Engineer: The target is a bacterial helix-hairpin-helix DNA-binding motif class 1 domain-containing protein, possibly one domain of it: MRLAQWFCVAMWAGILVVPASAQVGKSVGLADVNTISQADLLNVPHMNPQIADAILAARPFDSITQLHELLLSHKLSAEQAAEVYAKVFVHINLNTATREEILLIPGAGKKMAREFDEYRPWKSFKQFDKEIGKYVGPDETARLAQYCFIPINLNTASDEDILSIPGVGPKLLAEFKEYRPYQSLKQFERAIGKYVDEKEVRRLARYVTVE

The starting binder is a nanobody, numbered sequentially: QVQLVESGGGLVQAGGSLRLSCAASGRTFIYYAMGWFRQAQGKEREFVATINWGGGRTYYTNSVKGRFTISRDDATNTVYLQMNSLKPEDTAIYYCAADNDSFPYEDEDEDDYDYWGQGTQVTVSS

This is the structural model for those sequences.
Amino acid sequence: MRLAQWFCVAMWAGILVVPASAQVGKSVGLADVNTISQADLLNVPHMNPQIADAILAARPFDSITQLHELLLSHKLSAEQAAEVYAKVFVHINLNTATREEILLIPGAGKKMAREFDEYRPWKSFKQFDKEIGKYVGPDETARLAQYCFIPINLNTASDEDILSIPGVGPKLLAEFKEYRPYQSLKQFERAIGKYVDEKEVRRLARYVTVE
Amino acid sequence: QVQLVESGGGLVQAGGSLRLSCAASGRTFIYYAMGWFRQAQGKEREFVATINWGGGRTYYTNSVKGRFTISRDDATNTVYLQMNSLKPEDTAIYYCAADNDSFPYEDEDEDDYDYWGQGTQVTVSS
Repeated sequence: MRLAQWFCVAMWAGILVVPASAQVGKSVGLADVNTISQADLLNVPHMNPQIADAILAARPFDSITQLHELLLSHKLSAEQAAEVYAKVFVHINLNTATREEILLIPGAGKKMAREFDEYRPWKSFKQFDKEIGKYVGPDETARLAQYCFIPINLNTASDEDILSIPGVGPKLLAEFKEYRPYQSLKQFERAIGKYVDEKEVRRLARYVTVE
Repeated sequence: QVQLVESGGGLVQAGGSLRLSCAASGRTFIYYAMGWFRQAQGKEREFVATINWGGGRTYYTNSVKGRFTISRDDATNTVYLQMNSLKPEDTAIYYCAADNDSFPYEDEDEDDYDYWGQGTQVTVSS
């Protein structure tokens, strides 16, 4: 649904209407490894059916470091893995990501990792655009944002914030909102577990918070 | 895996000019800063200049401002150092350095650069 809505907007008017930034960084070509189709995954550099099958079997990844270890175990060099990450990634939490996770973002080195840490806690991508954008400009800031998310408050988040979670459409959005207010993440997991399996609950829970 | 190769060094009279080049082989950098450092005999290596990803931001050590210009050609992954009004004090081995970090490099800290060339000699005679 999000991909169809995204493509329809881009194709229909000849004027690109980019939705407002939400709590998960907007992709302009970067795919989420946990939701990418098998066909699209096979088009990523250094992919073959064996590696793609291993990725699909291991999902959901909880960290980019888990995907990184998988790629290295299949004999990709760190450089080849970085080329994969130009096309597919596991979003990092801007507020809790380890230095190791940040350093796996293409073009994020020691200085950028320090900068990500300096502004914690991050509250919005408007803040990210302002604080990172003053150093690297809007195009690089938009590129970096694709790799990141800021936890989505289950009780106060807008529809746009919730819909920014990969794979969340209008039906699941309605279920997120039906059980408000949430007192704990376990309550969210139980409620959503009525509609999706345990793996999908775990994947969705990464993006949310009750605080 | 990544190799940086400097060229363009040599002997030149004071007041003359040289253009150094640094080519990154492998084409593995996506977003990188490139810098020049130099080491005179008996001295510690010192920062000369850096150019950041996107090509627009440059920084120079004070002793070369106005005389040296750093530039890059992203199509060939090559960085240049145009050195004008050369002085005997500019005599050194010049090293190219690079790091894959899009955050601006503004300082003299060589520990911020992970990749290094082998150097090219520049000698400025009186």

Where is the site?

Analyst: It spans the target's Pro106–Gly109 loop and helical residues including Lys110, Lys111, Met112, Glu115, Tyr135 and Glu140. All structures and outcomes here are computed, not measured.

Engineer: Binder Phe103, in CDR3, rests against target Lys111, Met112, Glu115 and Tyr135. Is Phe103→Ala harmful or helpful?

Analyst: Very harmful, the prediction suggests. No reliable bound structure emerges, probably because a methyl group leaves too much of that surface uncovered.

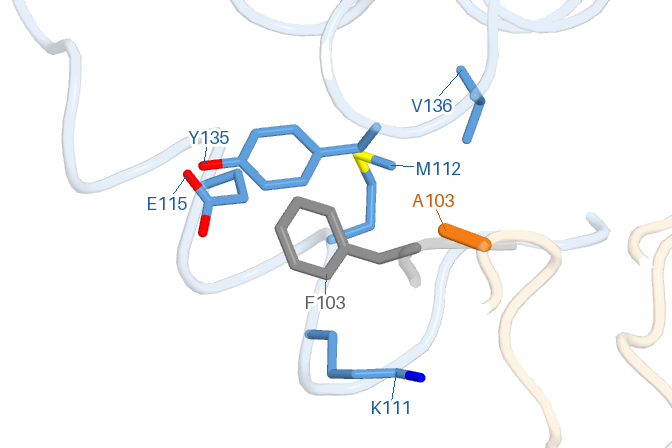
Phe103→Ala, old side chain gray and new orange, with target residues including Met112 and Tyr135 in blue. Only one of the repeated predictions is pictured each time, with dashes for its possible hydrogen bonds; a bond that most other predictions lack is treated as absent in the text.

Engineer: Binder Gly26 in CDR1 has no stable contact, while Asp101 in CDR3 hydrogen-bonds to the target backbone from Gly109 through Met112. Does Gly26→Ala + Asp101→Ser disrupt association?

Analyst: Yes, predicted association is severely disrupted, leaving the binder's placement uncertain. Serine probably cannot replace a carboxylate gathering backbone amides at a helix's start, though neither swap is isolated.

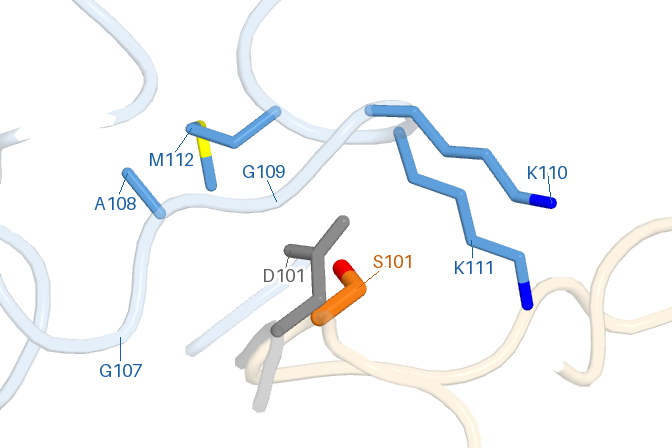
Asp101→Ser beside target Gly107 through Met112.

Engineer: Binder Tyr31 in CDR1 contacts target Pro106, Gly107 and Arg143. In CDR3, Ser102 hydrogen-bonds to target Gly107 and Glu140, and Asp114 grazes target Lys110. How would you describe the impact of Tyr31→Leu + Ser102→Asp + Asp114→Asn?

Analyst: Strongly negative, most likely, with no dependable complex predicted. The new aspartate may repel target Glu140, but any of these swaps could contribute.

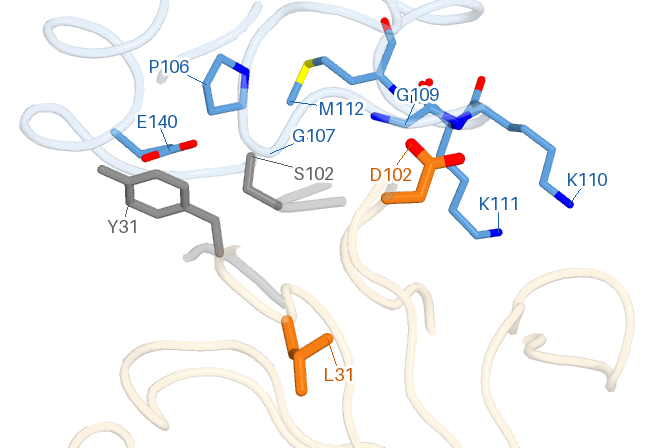
Ser102→Asp + Tyr31→Leu overlaid on the reference pose, near target Pro106, Gly107 and Glu140.

Engineer: How does Asp101→Gln look, given that aspartate's bonds to the target backbone?

Analyst: Poor; modelled binding deteriorates sharply, and the arrangement is unresolved. Glutamine is longer and neutral, so it probably mismatches both the spacing and the helix end's partial positive charge.

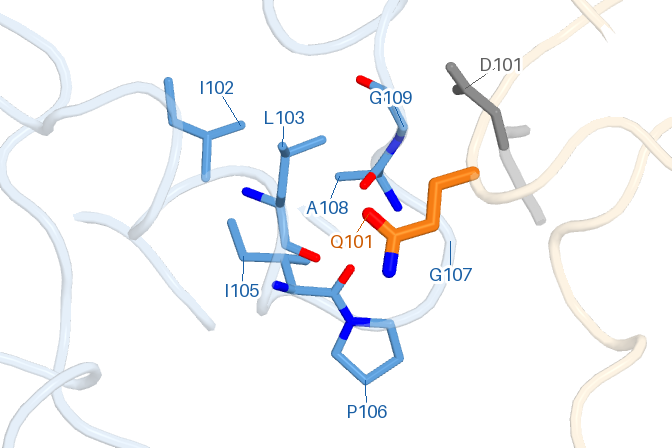
Asp101→Gln overlaid on the reference pose, near target Ile105 through Gly109.

Engineer: Near binder Asp101, Asn100 brushes target Gly107 through Gly109, and binder Asp107 forms a salt bridge with target Lys111. Is Asn100→Gln + Asp101→Asn + Asp107→Gln harmful or helpful?

Analyst: Very harmful, apparently, with no convincing fit predicted. Asparagine roughly preserves aspartate's size, hinting that charge matters, although the accompanying swaps blur that inference.

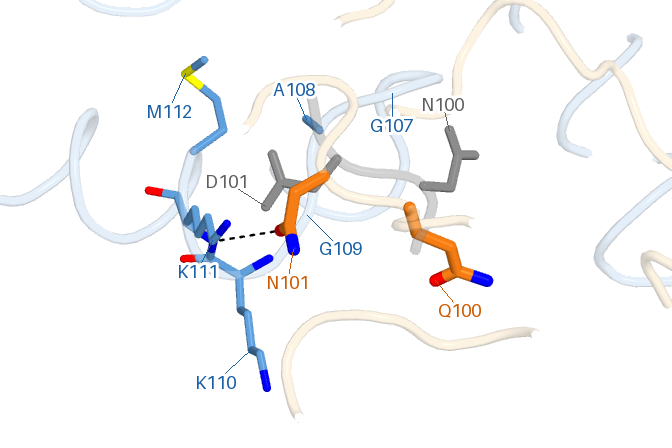
Asp101→Asn + Asn100→Gln beside target Gly107 through Met112.

Engineer: Binder Asp99 in CDR3 has no lasting contact, and Asn100 only skims the target loop. Does Asp99→Asn + Asn100→Tyr disrupt association?

Analyst: No, predicted association is promoted, and this variant becomes the reference. Binder Tyr100 lies against target Gly107 and hydrogen-bonds to its backbone. Binder Asn99 finds no steady partner, and Asp112 stops packing against target Lys111. Better loop coverage plausibly helps, but either swap could matter.

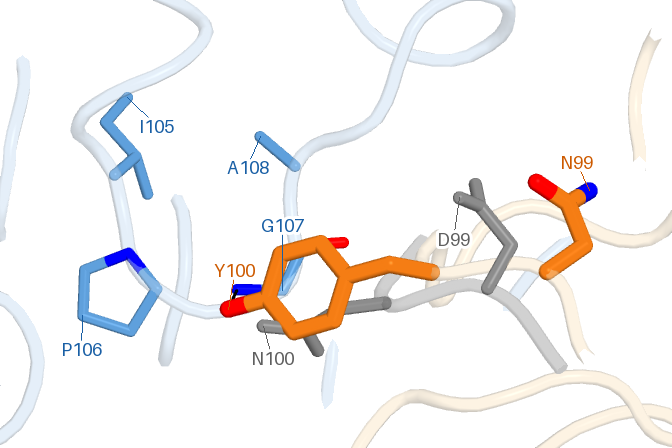
Asn100→Tyr + Asp99→Asn beside target Ile105 through Ala108.

Engineer: Binder Ser102 bonds to target Gly107 and Glu140, while binder Phe103 covers target Met112 and Tyr135. What is the impact of Ser102→Ile + Phe103→Ile?

Analyst: Strongly negative in the prediction, without a trustworthy pose. Adjacent branched side chains may strain CDR3 in this sequence context.

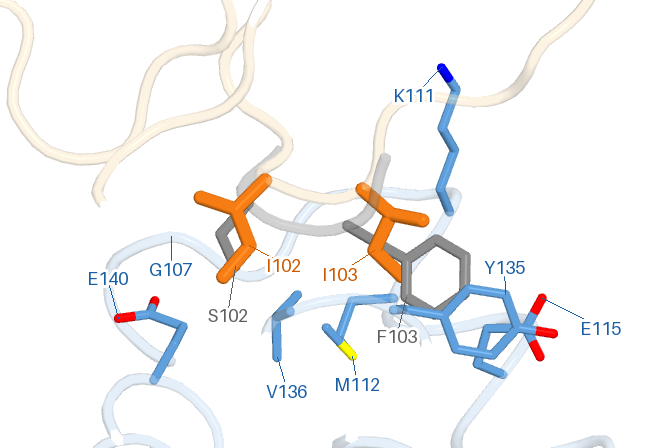
Ser102→Ile + Phe103→Ile near target Gly107, Met112, Tyr135 and Glu140.

Engineer: Binder Arg57 in CDR2 hydrogen-bonds to the backbone of target Lys134 and Tyr135, and leans on that tyrosine, as binder Phe103 does. How does Arg57→Met + Phe103→Val look?

Analyst: Poor; computed binding falls steeply, and contacts cannot be assigned. Valine may be too small, though its effect is entangled with the arginine's removal.

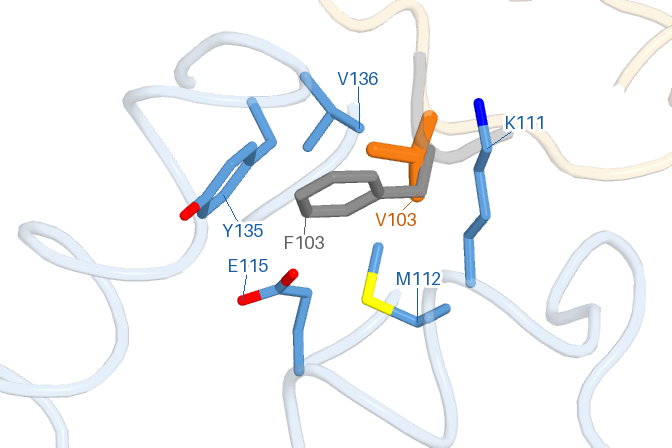
Phe103→Val near target Lys111, Met112 and Tyr135.

Engineer: Is Arg57→Lys + Phe103→Leu + Asp114→Thr harmful or helpful? It alters those same contacts, plus a faint one with target Lys110.

Analyst: Very harmful, by prediction, with no settled placement. Preserving positive charge at binder position 57 and hydrophobicity at 103 seems insufficient here, but the responsible swap is unclear.

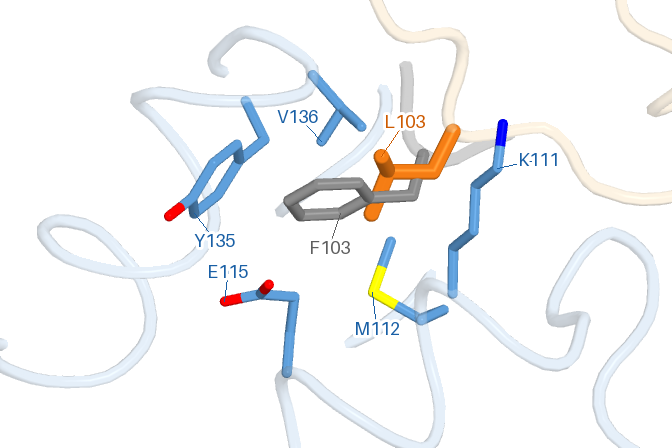
Phe103→Leu near target Met112, Glu115 and Tyr135.

Engineer: Binder Tyr113 in CDR3 has no stable contact, while Ser102 and Phe103 still meet target Gly107 and Met112, respectively. Does Ser102→Ile + Phe103→Ile + Tyr113→Gln disrupt association?

Analyst: No, modelled association is promoted, making this the reference. Binder Ile102 keeps the backbone-to-backbone bond to target Gly107 and nestles among target Met112, Val136, Glu140 and Leu144, a largely hydrophobic patch suited to isoleucine. Binder Ile103 covers target Met112 and Tyr135, its backbone bonding to target Lys111. Binder Asn99 and Tyr105 gain hydrogen bonds to target Lys111 and Glu115, respectively.

The same isoleucines fare badly without Tyr113→Gln, so that swap makes the difference. The glutamine has no steady target contact, so it may act through loop shape.

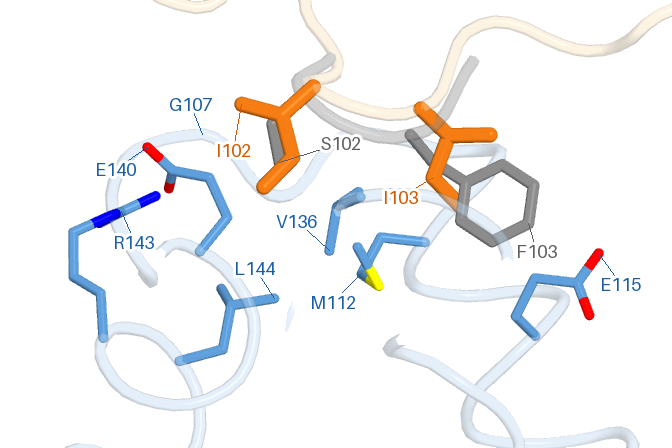
Ser102→Ile + Phe103→Ile near target Met112, Val136 and Leu144.

Engineer: Binder Trp53 in CDR2 just grazes target Glu140. How would you describe the impact of Trp53→His?

Analyst: Strongly negative, as computed. Histidine packs against Glu140, but the new bonds from binder Asn99 and Tyr105 disappear. Tryptophan's bulk may support the neighbouring binding loops.

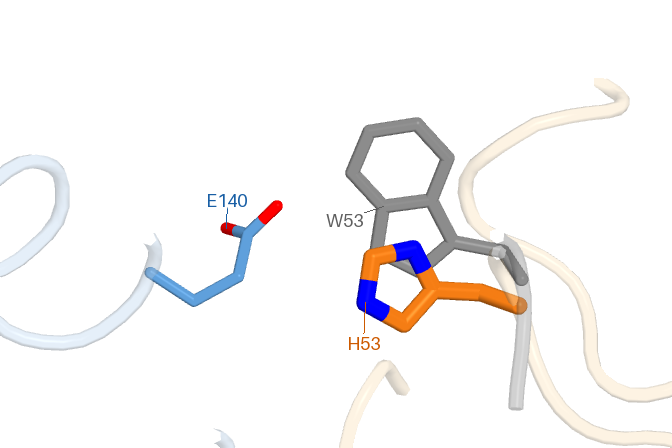
Trp53→His beside target Glu140.

Engineer: Binder Gly54 in CDR2 has no consistent contact. How does Gly54→Asn look?

Analyst: Unremarkable, with predicted binding about unchanged, so the reference stays. Asparagine also lacks a target partner, and gains and losses elsewhere may cancel.

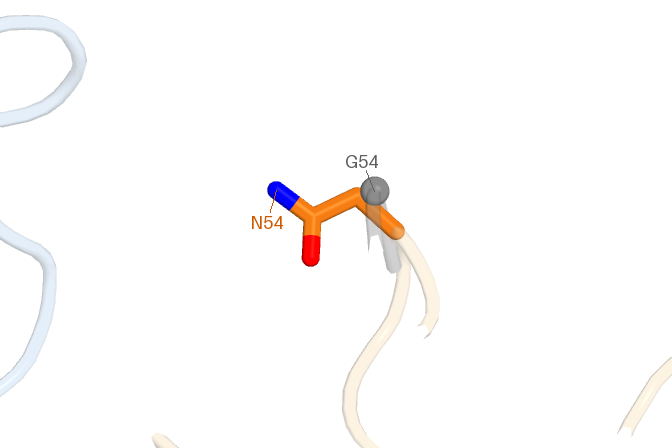
Gly54→Asn, with no target residue close enough to draw.

Engineer: Binder Tyr100 lies on target Gly107 and Ala108, and binder Ile102 occupies the hydrophobic patch. Is Tyr100→Met + Ile102→Leu harmful or helpful?

Analyst: Very harmful, apparently; no reliable complex is predicted. Losing the aromatic ring, moving the side chain's branch point, or both could spoil the fit.

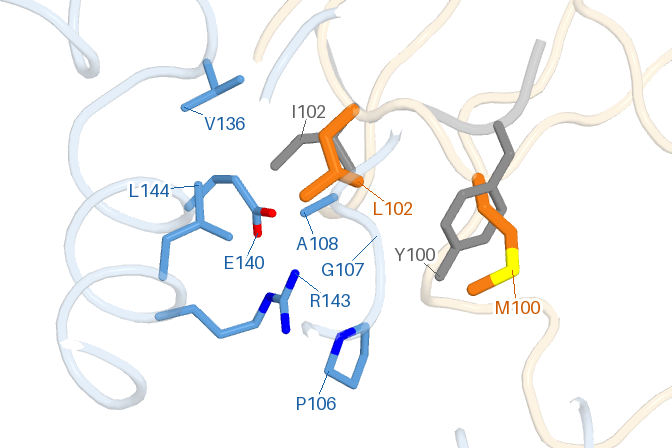
Ile102→Leu + Tyr100→Met near target Gly107, Val136 and Leu144.

Engineer: Binder Tyr31 meets target Pro106, Gly107 and Arg143. Binder Tyr105 in CDR3 contacts target Lys111 and Tyr135 and bonds to Glu115. Does Tyr31→Trp + Tyr105→Ser disrupt association?

Analyst: Yes, predicted association is badly disrupted, with no clear pose. Tryptophan may crowd the target loop, or serine may fall short of tyrosine's partners.

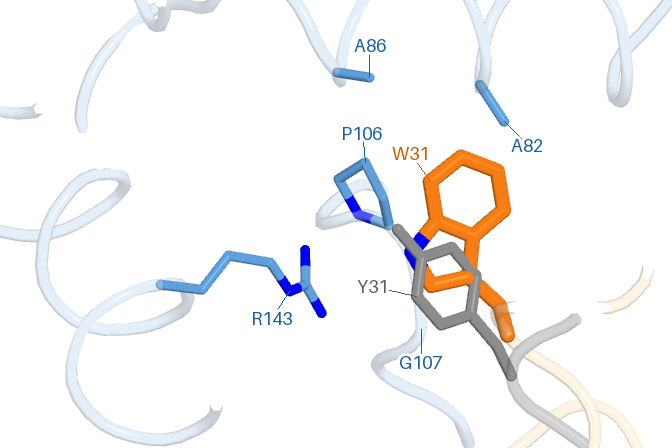
Tyr31→Trp near target Pro106, Gly107 and Arg143.

Engineer: Binder Pro104 in CDR3 lightly touches target Lys111 and Tyr135. What is the impact of Pro104→Val?

Analyst: Positive, the prediction suggests, and this becomes the reference. Valine only brushes Lys111, but binder Ile103 now reaches target Glu115. Target Glu79 trades a salt bridge with binder Arg27 for a hydrogen bond with binder Thr28. Removing proline's constraint may let CDR3 settle better.

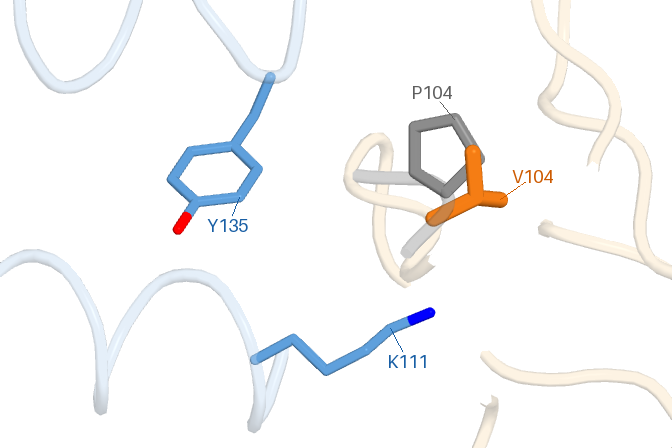
Pro104→Val beside target Lys111 and Tyr135.

Engineer: Binder Gly54 still lacks a partner, and Arg57 bonds to the backbone of target Lys134 and Tyr135. How does Gly54→Asn + Arg57→Asp look?

Analyst: Promising: computed binding improves, and both swaps join the reference. Binder Asn54 makes no steady contact and Asp57 merely grazes target Tyr135, so contacts don't explain the gain. Negative charge near target Lys134 might help, but that swap is not isolated.

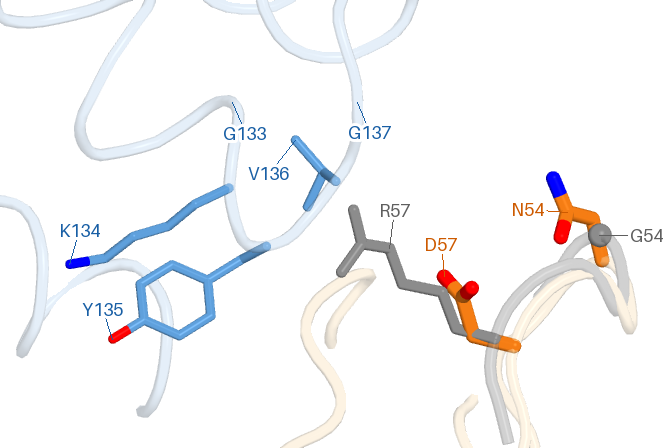
Arg57→Asp + Gly54→Asn near target Gly133 through Gly137.

Engineer: Binder Tyr100 holds target Gly107, and binder Asp114 now forms a salt bridge with target Lys110. Is Tyr100→Leu + Asp114→Ser harmful or helpful?

Analyst: Very harmful, as modelled, leaving the interface undefined. Losing the ring's packing, the charge pair, or both is the likely cost.

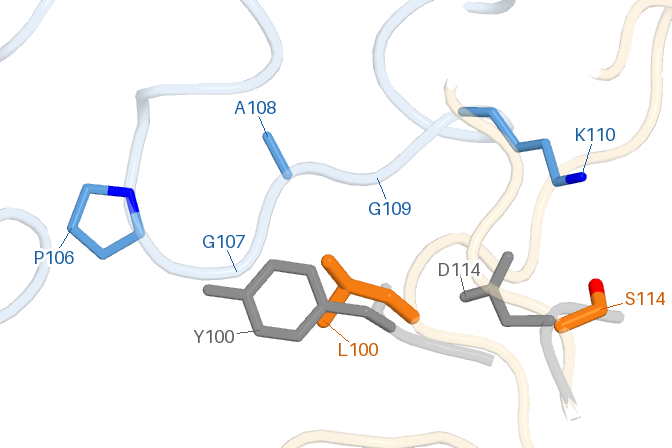
Tyr100→Leu + Asp114→Ser overlaid on the reference pose, near target Pro106 through Lys110.

Engineer: Which design is best overall?

Analyst: The one carrying Gly54→Asn + Arg57→Asp + Asp99→Asn + Asn100→Tyr + Ser102→Ile + Phe103→Ile + Pro104→Val + Tyr113→Gln. It has a confidently modelled interface and far better predicted binding than the start: QVQLVESGGGLVQAGGSLRLSCAASGRTFIYYAMGWFRQAQGKEREFVATINWNGGDTYYTNSVKGRFTISRDDATNTVYLQMNSLKPEDTAIYYCAANYDIIVYEDEDEDDQDYWGQGTQVTVSS

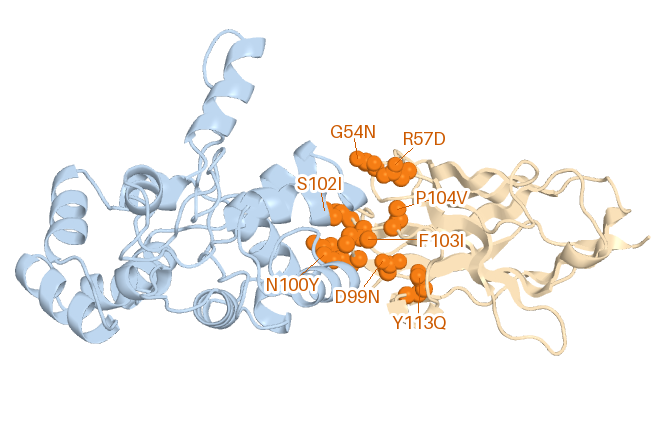
The final complex, target pale blue and binder pale orange, with changed side chains as orange spheres.

Engineer: What does this target want from a binder?

Analyst: The predictions favor an interface carried by CDR3: aspartate at 101 against the target's Gly109–Met112 backbone, tyrosine at 100 over target Gly107, and isoleucines at 102 and 103 around target Met112, provided binder Gln113 accompanies them. Valine is preferred to proline at 104. Around this core, binder Tyr31 and Tyr105 supply aromatic packing, while acidic binder Glu108, Asp112 and Asp114 pair with target Lys111, Arg114 and Lys110, respectively.

They disfavor replacing binder Asp101, shrinking position 103 to alanine, or putting histidine at 53. Combinations that remove binder Tyr31 or Tyr100 also fare badly, even with hydrophobic replacements.